# Designing a minibinder against a WOR-3 cupin domain protein

The target is a cupin domain-containing protein from a candidate division WOR-3 bacterium.

Target sequence: MKIKKIEEVKPEIPQMPGTKNVTIQWLFTKNDGAPHYAMRLFTIKPGGEIPVHSHTDMEHEILIIEGEAMMKDGISEVLVKRGDALLILPNEKHGFTNNSNIPFRFICVIPLLK

Starting binder: SRERRIARLQRRLGRYENQQDFAAEVMRTDVYQAAMKSGKPADERAVKKTQEGYADRTARISRTQRKIYLLKQ

Folding the sequences together gives this model.
């Protein structure tokens, strides 16, 4: 069994083009012995963004734990906030813009492919 | 100590492997795939940078694994 405190996990800048003021914290991955899923914590600072994109071969299961942001799918926008859970299926476009003055933070779980 | 050095290298290896998995995730996005086919110089530079970063981390992983192996002998 492994327990981690979020404040003890070092934030890193995700190497994804178009991200602005975003950090990722790797909570549990295969390096922790997790065989099936990776659990990551994303933080988008005020004015920050994850650009609209899609994946062909994985889903994202997301729980928003702090703040709010506009979730974009390339056609429309919807406000999502702390307490909302999101399921983003393969090939569904998604991105987030934090237009608020507080951090937007969400847990993102993805399958480990192959 | 040798034990402490091994632990530090194992933590470093974990970070490289997480970064490598994330790069693979980025390479599977529609945005990255479109940039590979766009023909635009800026897109070609961005794709090349991503691929070079991936290759560099592959080498760093291999070297770190070897350092751990040698310390455990």
């Amino acid at each position: 069994m492994k327990i981690k405190k979020i404040e003890e996990v070092k934030p890193e800048i995700p190497q994804m083009p178009g991200t602005k003021n975003v950090t990722i914290q790797w909570l549990f991955t295969k390096n922790d012995g997790a065989p099936h899923y990776a659990m990551r914590l994303f933080t988008i600072k005020p004015g920050g963004e994850i650009p609209v994109h899609s994946h062909t071969d994985m889903e994202h299961e997301i729980l928003i734990i702090e703040g709010e942001a506009m979730m974009k799918d390339g056609i429309s926008e919807v406000l999502v906030k702390r307490g909302d859970a999101l399921l983003i299926l393969p090939n569904e476009k998604h991105g987030f813009t934090n237009n608020s003055n507080i951090p937007f933070r969400f847990i993102c779980v993805i399958p480990l492919l192959k | 100590s040798r034990e402490r050095r091994i632990a530090r290298l194992q933590r470093r290896l974990g970070r490289y492997e997480n970064q490598q998995d994330f790069a693979a995730e980025v390479m599977r996005t529609d945005v990255y795939q479109a940039a590979m086919k766009s023909g635009k110089p800026a897109d070609e530079r961005a794709v090349k940078k991503t691929q070079e970063g991936y290759a560099d981390r592959t080498a760093r992983i291999s070297r770190t694994q070897r350092k751990i192996y040698l310390l455990k002998q």

All structures and effects on binding described here were computed, not measured in a laboratory.

1. There was reason to expect that Arg15→Asn/Glu17→Asp/Val26→Ile would weaken binding relative to the starting design, which served as the reference (the best design so far). All three replacements sat in the binder's first helix. The shorter Asn15 gave up a faint contact with target Glu12, Asp17 only grazed target Asn31, and Ile26 still rested against target Met16. Binder Phe22 also lost touch with target Gln15. Shorter reach may have been the problem, but no single replacement could be blamed.

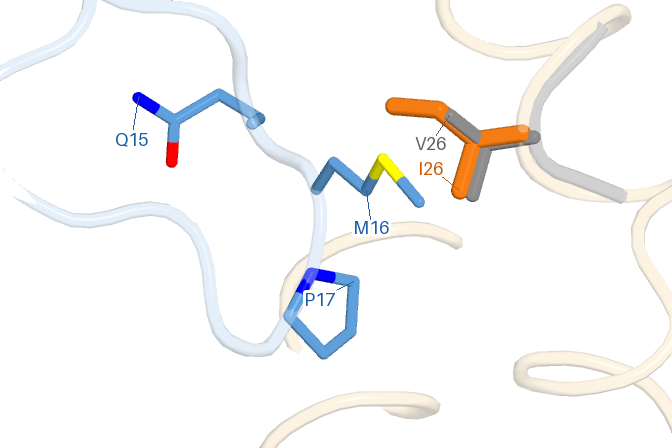
Val26→Ile near target Gln15, Met16 and Pro17, with the old side chain in gray, the new one in orange and target residues in blue. The close-ups each come from a single predicted structure, whose polar contacts are dashed; the text follows the consensus of the predictions, so the two can differ.

2. My read on Gln20→Ser/Thr58→Ser/Arg66→Ala was probably no real difference in affinity. Binder position 20 in the first helix and positions 58 and 66 in the third made no lasting contact with the target before or after, which likely explained the tolerance. Binder Asn18 stopped resting against target Thr29, at no apparent cost. The reference stayed.

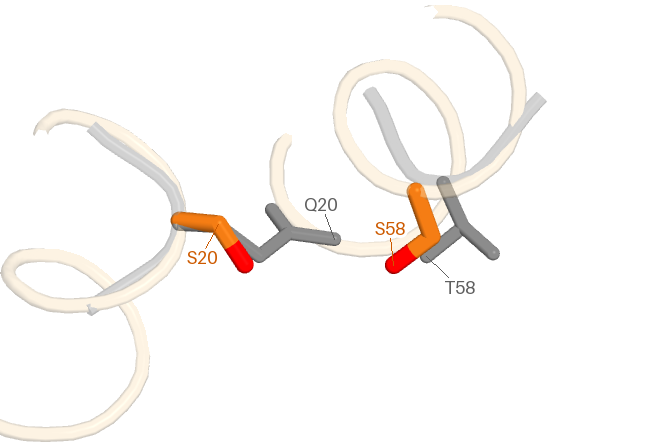
Gln20→Ser and Thr58→Ser, with no target residue near enough to be drawn.

3. The Phe22→Ile/Thr29→Ser/Val31→Ile mutant was predicted to bind far less tightly than the reference. It could not be placed reliably on the target, so there were no new contacts to inspect. In the reference, Phe22 of the first helix sat among target Pro14, Gln15, Met16, Ile24, Trp26 and Phe42. Binder Thr29, in the following loop, brushed target His53, Ser54 and His55, while Val31 in the second helix leaned on that same His53. Losing the aromatic ring was a plausible cause, though this mutant could not separate the three replacements.

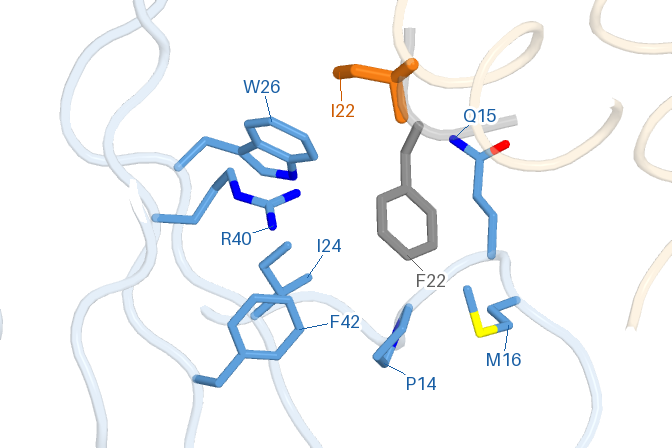
Phe22→Ile with target Pro14, Gln15, Met16, Ile24, Trp26, Arg40 and Phe42.

4. Carrying Phe22→Glu, the design was probably a weaker binder than the reference. The glutamate still touched target Pro14, Gln15 and Trp26, and it hydrogen-bonded to Gln15, including its backbone, but it no longer met Met16, Ile24 or Phe42. Elsewhere, binder Gln19 traded its hydrogen bond with target Glu12 for one with Gln15, and binder Val26 and Arg28 picked up contacts with target Gln15 and Thr56, respectively. The new contacts apparently could not make up for removing a ring from a largely hydrophobic pocket.

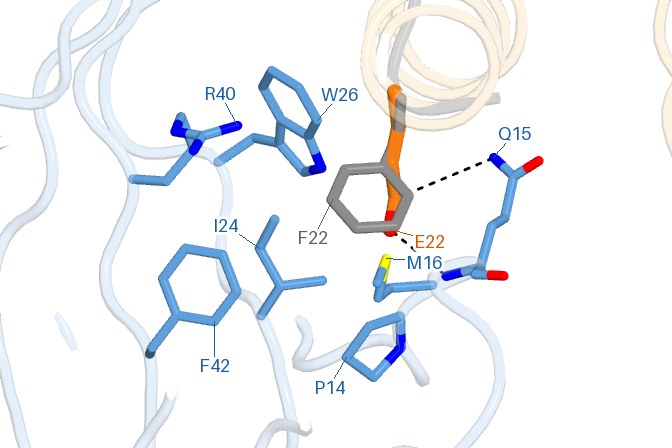
Phe22→Glu among target residues including Pro14, Gln15, Met16, Trp26 and Phe42.

5. The Val31→Tyr/Tyr32→Phe/Ala59→Gly mutant was expected to gain affinity, and it became the reference. In the second helix, Val31 had touched only target His53. Tyr31 kept that contact, extended to target Pro17 and Pro51, and hydrogen-bonded to the Pro17 backbone. Binder Phe32 also settled against Pro17, which Tyr32 had not done, and binder Thr29 moved into firmer contact with His53. Gly59, in the third helix, stayed clear of the target. Aromatic rings stack well on proline, which offered a reason for the gain, although the credit belonged to the replacements as a set.

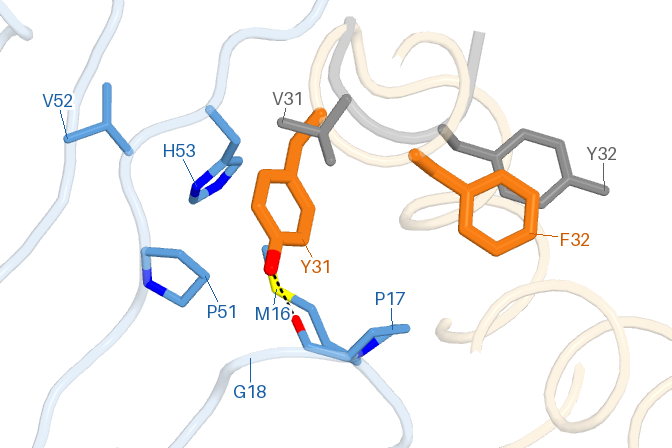
Val31→Tyr and Tyr32→Phe with target Met16, Pro17, Gly18, Pro51, Val52 and His53.

6. Given Ala35→Met, the model expected improved binding, so this replacement was carried forward too. The alanine, further along the second helix, had made no stable contact. Methionine reached target Pro17, and binder Tyr31 gained a contact with target Met16. A long, flexible, nonpolar side chain seemed well suited to bridging the gap and covering more of the proline.

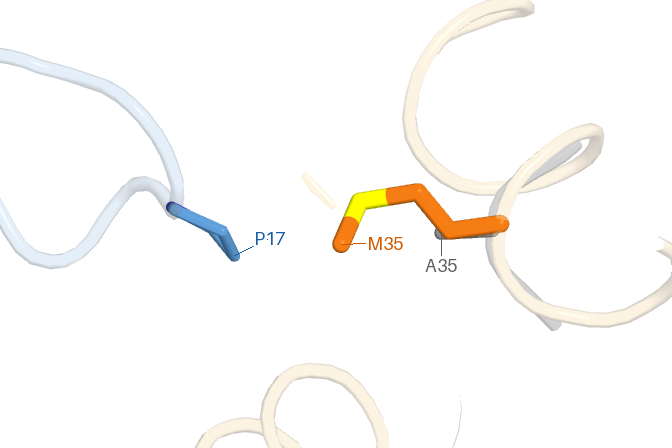
Ala35→Met beside target Pro17.

7. There was reason to expect that Ala23→Gly would make binding neither stronger nor weaker. This first-helix alanine had only skimmed target Gln15, and glycine made no persistent contact. The methyl group evidently contributed little to the modelled interface. The reference kept its alanine.

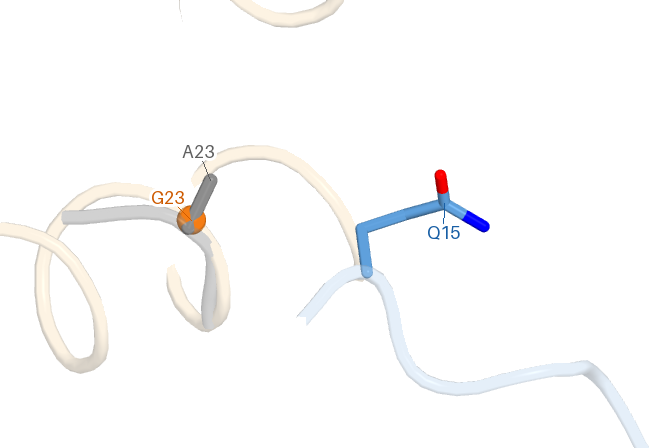
Ala23→Gly beside target Gln15.

8. On Asp30→Ser, my read was probably a large loss in affinity. At the start of the second helix, Asp30 had nestled against target His53 and Ser54, hydrogen-bonded to Ser54 and formed a salt bridge with target Lys93. Serine preserved the hydrogen bonds but lost the salt bridge and the close packing. Binder Gln19, Glu25 and Tyr31 also lost contacts with target Ile13, Met58 and Met16, respectively. Hydrogen bonding alone seemed insufficient here, and the charge and bulk of the carboxylate were the likely missing ingredients.

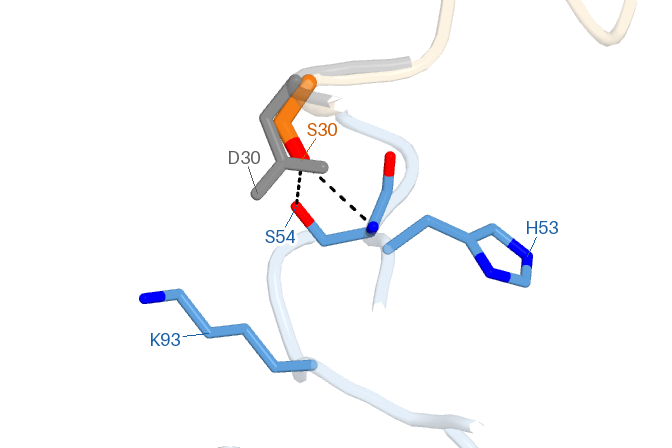
Asp30→Ser with target His53, Ser54 and Lys93.

9. The Tyr31→Asn mutant was predicted to hold the target less tightly than the reference. Tyrosine had spanned target Met16, Pro17, Pro51 and His53, whereas asparagine made only glancing contact with Pro17, Pro51, Val52 and His53. The hydrogen bond to the Pro17 backbone disappeared, as did one from binder Gln19 to the backbone of target Ile13. A small polar side chain was presumably too short to fill this space.

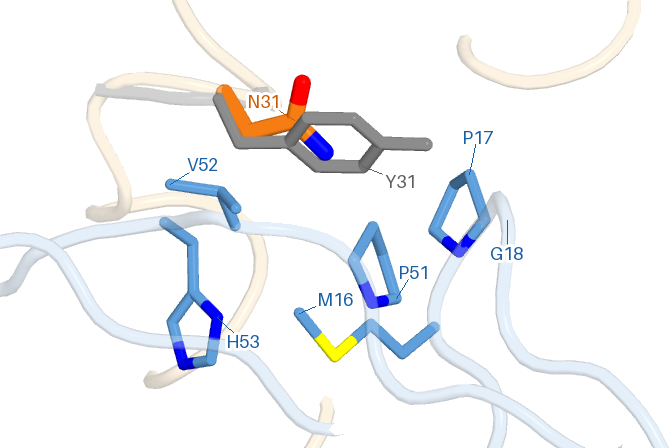
Tyr31→Asn with target Met16, Pro17, Gly18, Pro51, Val52 and His53.

10. With Glu17→Met, the design was probably no different a binder from the reference, which was retained. Both side chains lay against target Asn31 from the first helix, suggesting that this contact did not need a charge. The hydrogen bond from binder Gln19 to target Ile13 vanished here too, so its loss was a poor explanation for setbacks in other mutants.

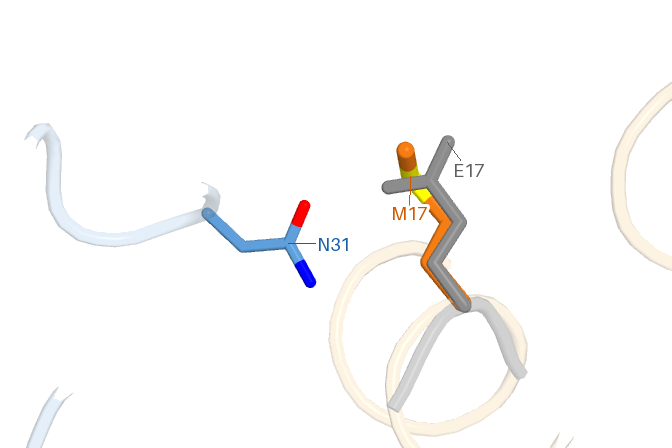
Glu17→Met beside target Asn31.

11. Phe22→Ile, this time alone, was expected to cost a great deal of affinity. Once again no trustworthy bound arrangement emerged. This replacement was therefore enough by itself to upset the modelled complex, and it could have accounted for the third mutant's result. Hydrophobicity was evidently not the whole requirement: a short, branched side chain probably could not imitate the flat ring lying among target Pro14, Met16, Trp26 and Phe42.

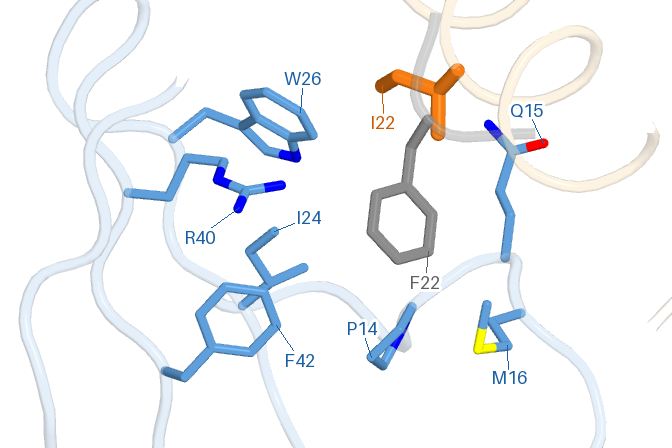
Phe22→Ile among target residues including Pro14, Met16, Ile24, Trp26 and Phe42.

12. Given Thr50→Val, the model expected essentially unaltered binding, and the reference stood. From the third helix, valine made fuller contact with target Pro17 than threonine had. However, binder Phe32 lost its own contact with that proline, and the bond from binder Gln19 to target Ile13 dropped out again. One nonpolar contact with Pro17 may simply have been exchanged for another.

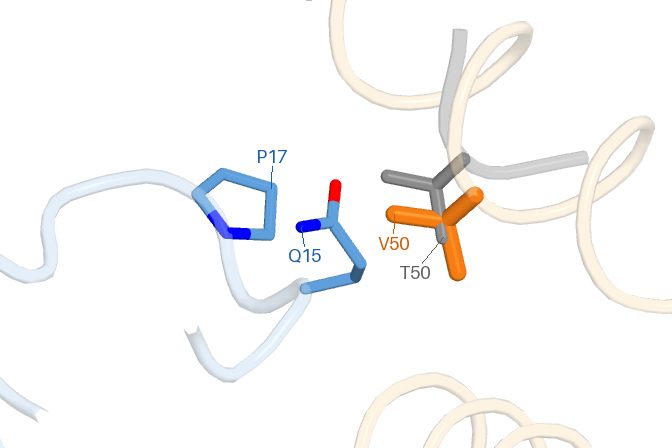
Thr50→Val near target Gln15 and Pro17.

13. There was reason to expect that Phe22→Lys would make binding much weaker. The model found no convincing way to seat this mutant. Lysine would have put a positive charge into a mostly nonpolar pocket near target Arg40, which might explain why it fared worse than glutamate. Since uncharged isoleucine also did badly, the common thread at binder position 22 appeared to be the missing aromatic ring.

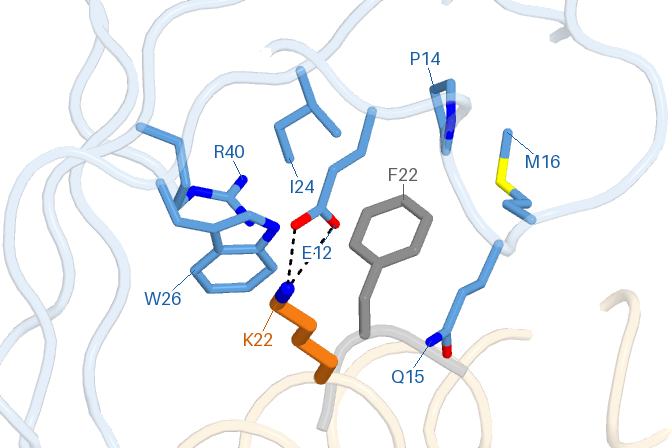
Phe22→Lys among target residues including Pro14, Met16, Ile24, Trp26 and Arg40.

14. My read on Met35→Val was probably a steep drop in affinity. Valine failed to reach target Pro17, and binder Gln19 again lost its bond to target Ile13. That fitted the idea that position 35 needed length. The contacts did not explain the size of the drop, however, because the earlier alanine had not reached Pro17 either. The poor helix propensity of β-branched valine may have added to the cost.

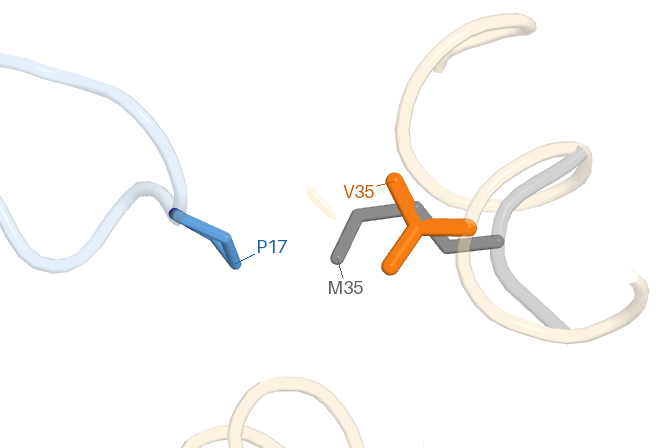
Met35→Val beside target Pro17.

15. The Tyr31→Phe mutant was predicted to bind less tightly than the reference. The ring still met target Pro17, Pro51 and His53, but without the hydroxyl there was no hydrogen bond to the Pro17 backbone, and the contact with target Met16 went as well. Taken with the asparagine result, this suggested that the site rewarded both a ring and a hydrogen-bond donor at its tip.

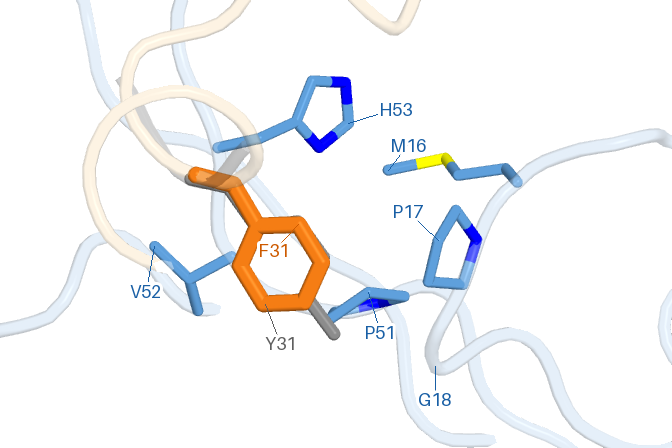
Tyr31→Phe with target Met16, Pro17, Gly18, Pro51, Val52 and His53.

16. Carrying Ala46→Trp, the design was probably a far weaker binder than the reference. Alanine in the third helix already touched target Pro17, and tryptophan gained no new partner. Meanwhile, binder Tyr31 lost target Met16 and binder Gln19 lost its bond to target Ile13. These modest changes did not account for so large an effect, though the bulky indole may have crowded the side chains already gathered around Pro17.

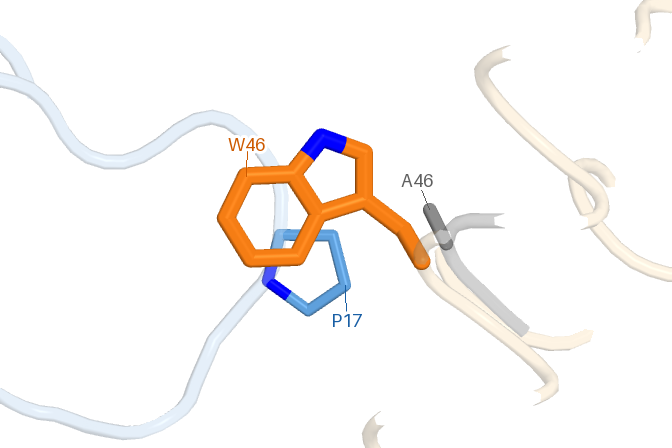
Ala46→Trp beside target Pro17.

17. The Gln19→Met mutant was expected to gain affinity, and it became the reference. In the first helix, glutamine had hydrogen-bonded to target Glu12 and the Ile13 backbone while touching Trp26. Methionine gave up those bonds and lay along target Glu12, Pro14, Gln15 and Trp26. Hydrogen bonds at a surface must compete with water, so broader nonpolar contact next to binder Phe22 was plausibly the better bargain.

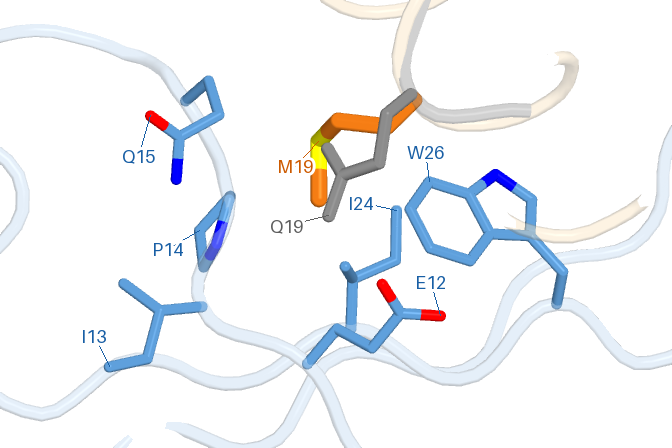
Gln19→Met with target Glu12, Ile13, Pro14, Gln15, Ile24 and Trp26.

That last mutant was the best design overall, combining Gln19→Met/Val31→Tyr/Tyr32→Phe/Ala35→Met/Ala59→Gly. It was predicted to bind far better than the starting design, with a confidently modelled interface.

Final binder: SRERRIARLQRRLGRYENMQDFAAEVMRTDYFQAMMKSGKPADERAVKKTQEGYADRTGRISRTQRKIYLLKQ

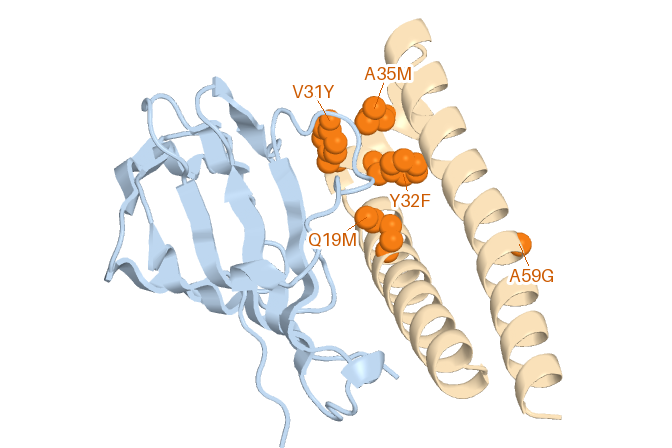
The whole final complex, with the target in pale blue, the binder in pale orange and side chains that differ from the start as orange spheres.

The predictions favored a binder that engaged three neighboring parts of the target. The pocket formed by target Pro14, Met16, Ile24, Trp26 and Phe42 called for phenylalanine at binder position 22, with methionine alongside at 19. Target Pro17 was best covered by tyrosine at 31, with its hydroxyl bonded to the backbone, and a long nonpolar side chain at 35, accompanied by binder Phe32 and a small residue at 46. Target His53, Ser54 and Lys93 favored aspartate at binder position 30. Salt bridges from binder Asp21, Glu25 and Arg28 to target Lys30, Arg40 and Asp57, respectively, were present in both the starting and final models, but their importance was never tested.

Binder positions 17, 20, 23, 50, 58 and 66 accepted the replacements tried with little predicted effect, setting aside the combined first mutant. The predictions argued against charged or branched aliphatic side chains at 22, losing the carboxylate at 30, removing the ring or hydroxyl at 31, a short branched residue at 35 and a bulky one at 46.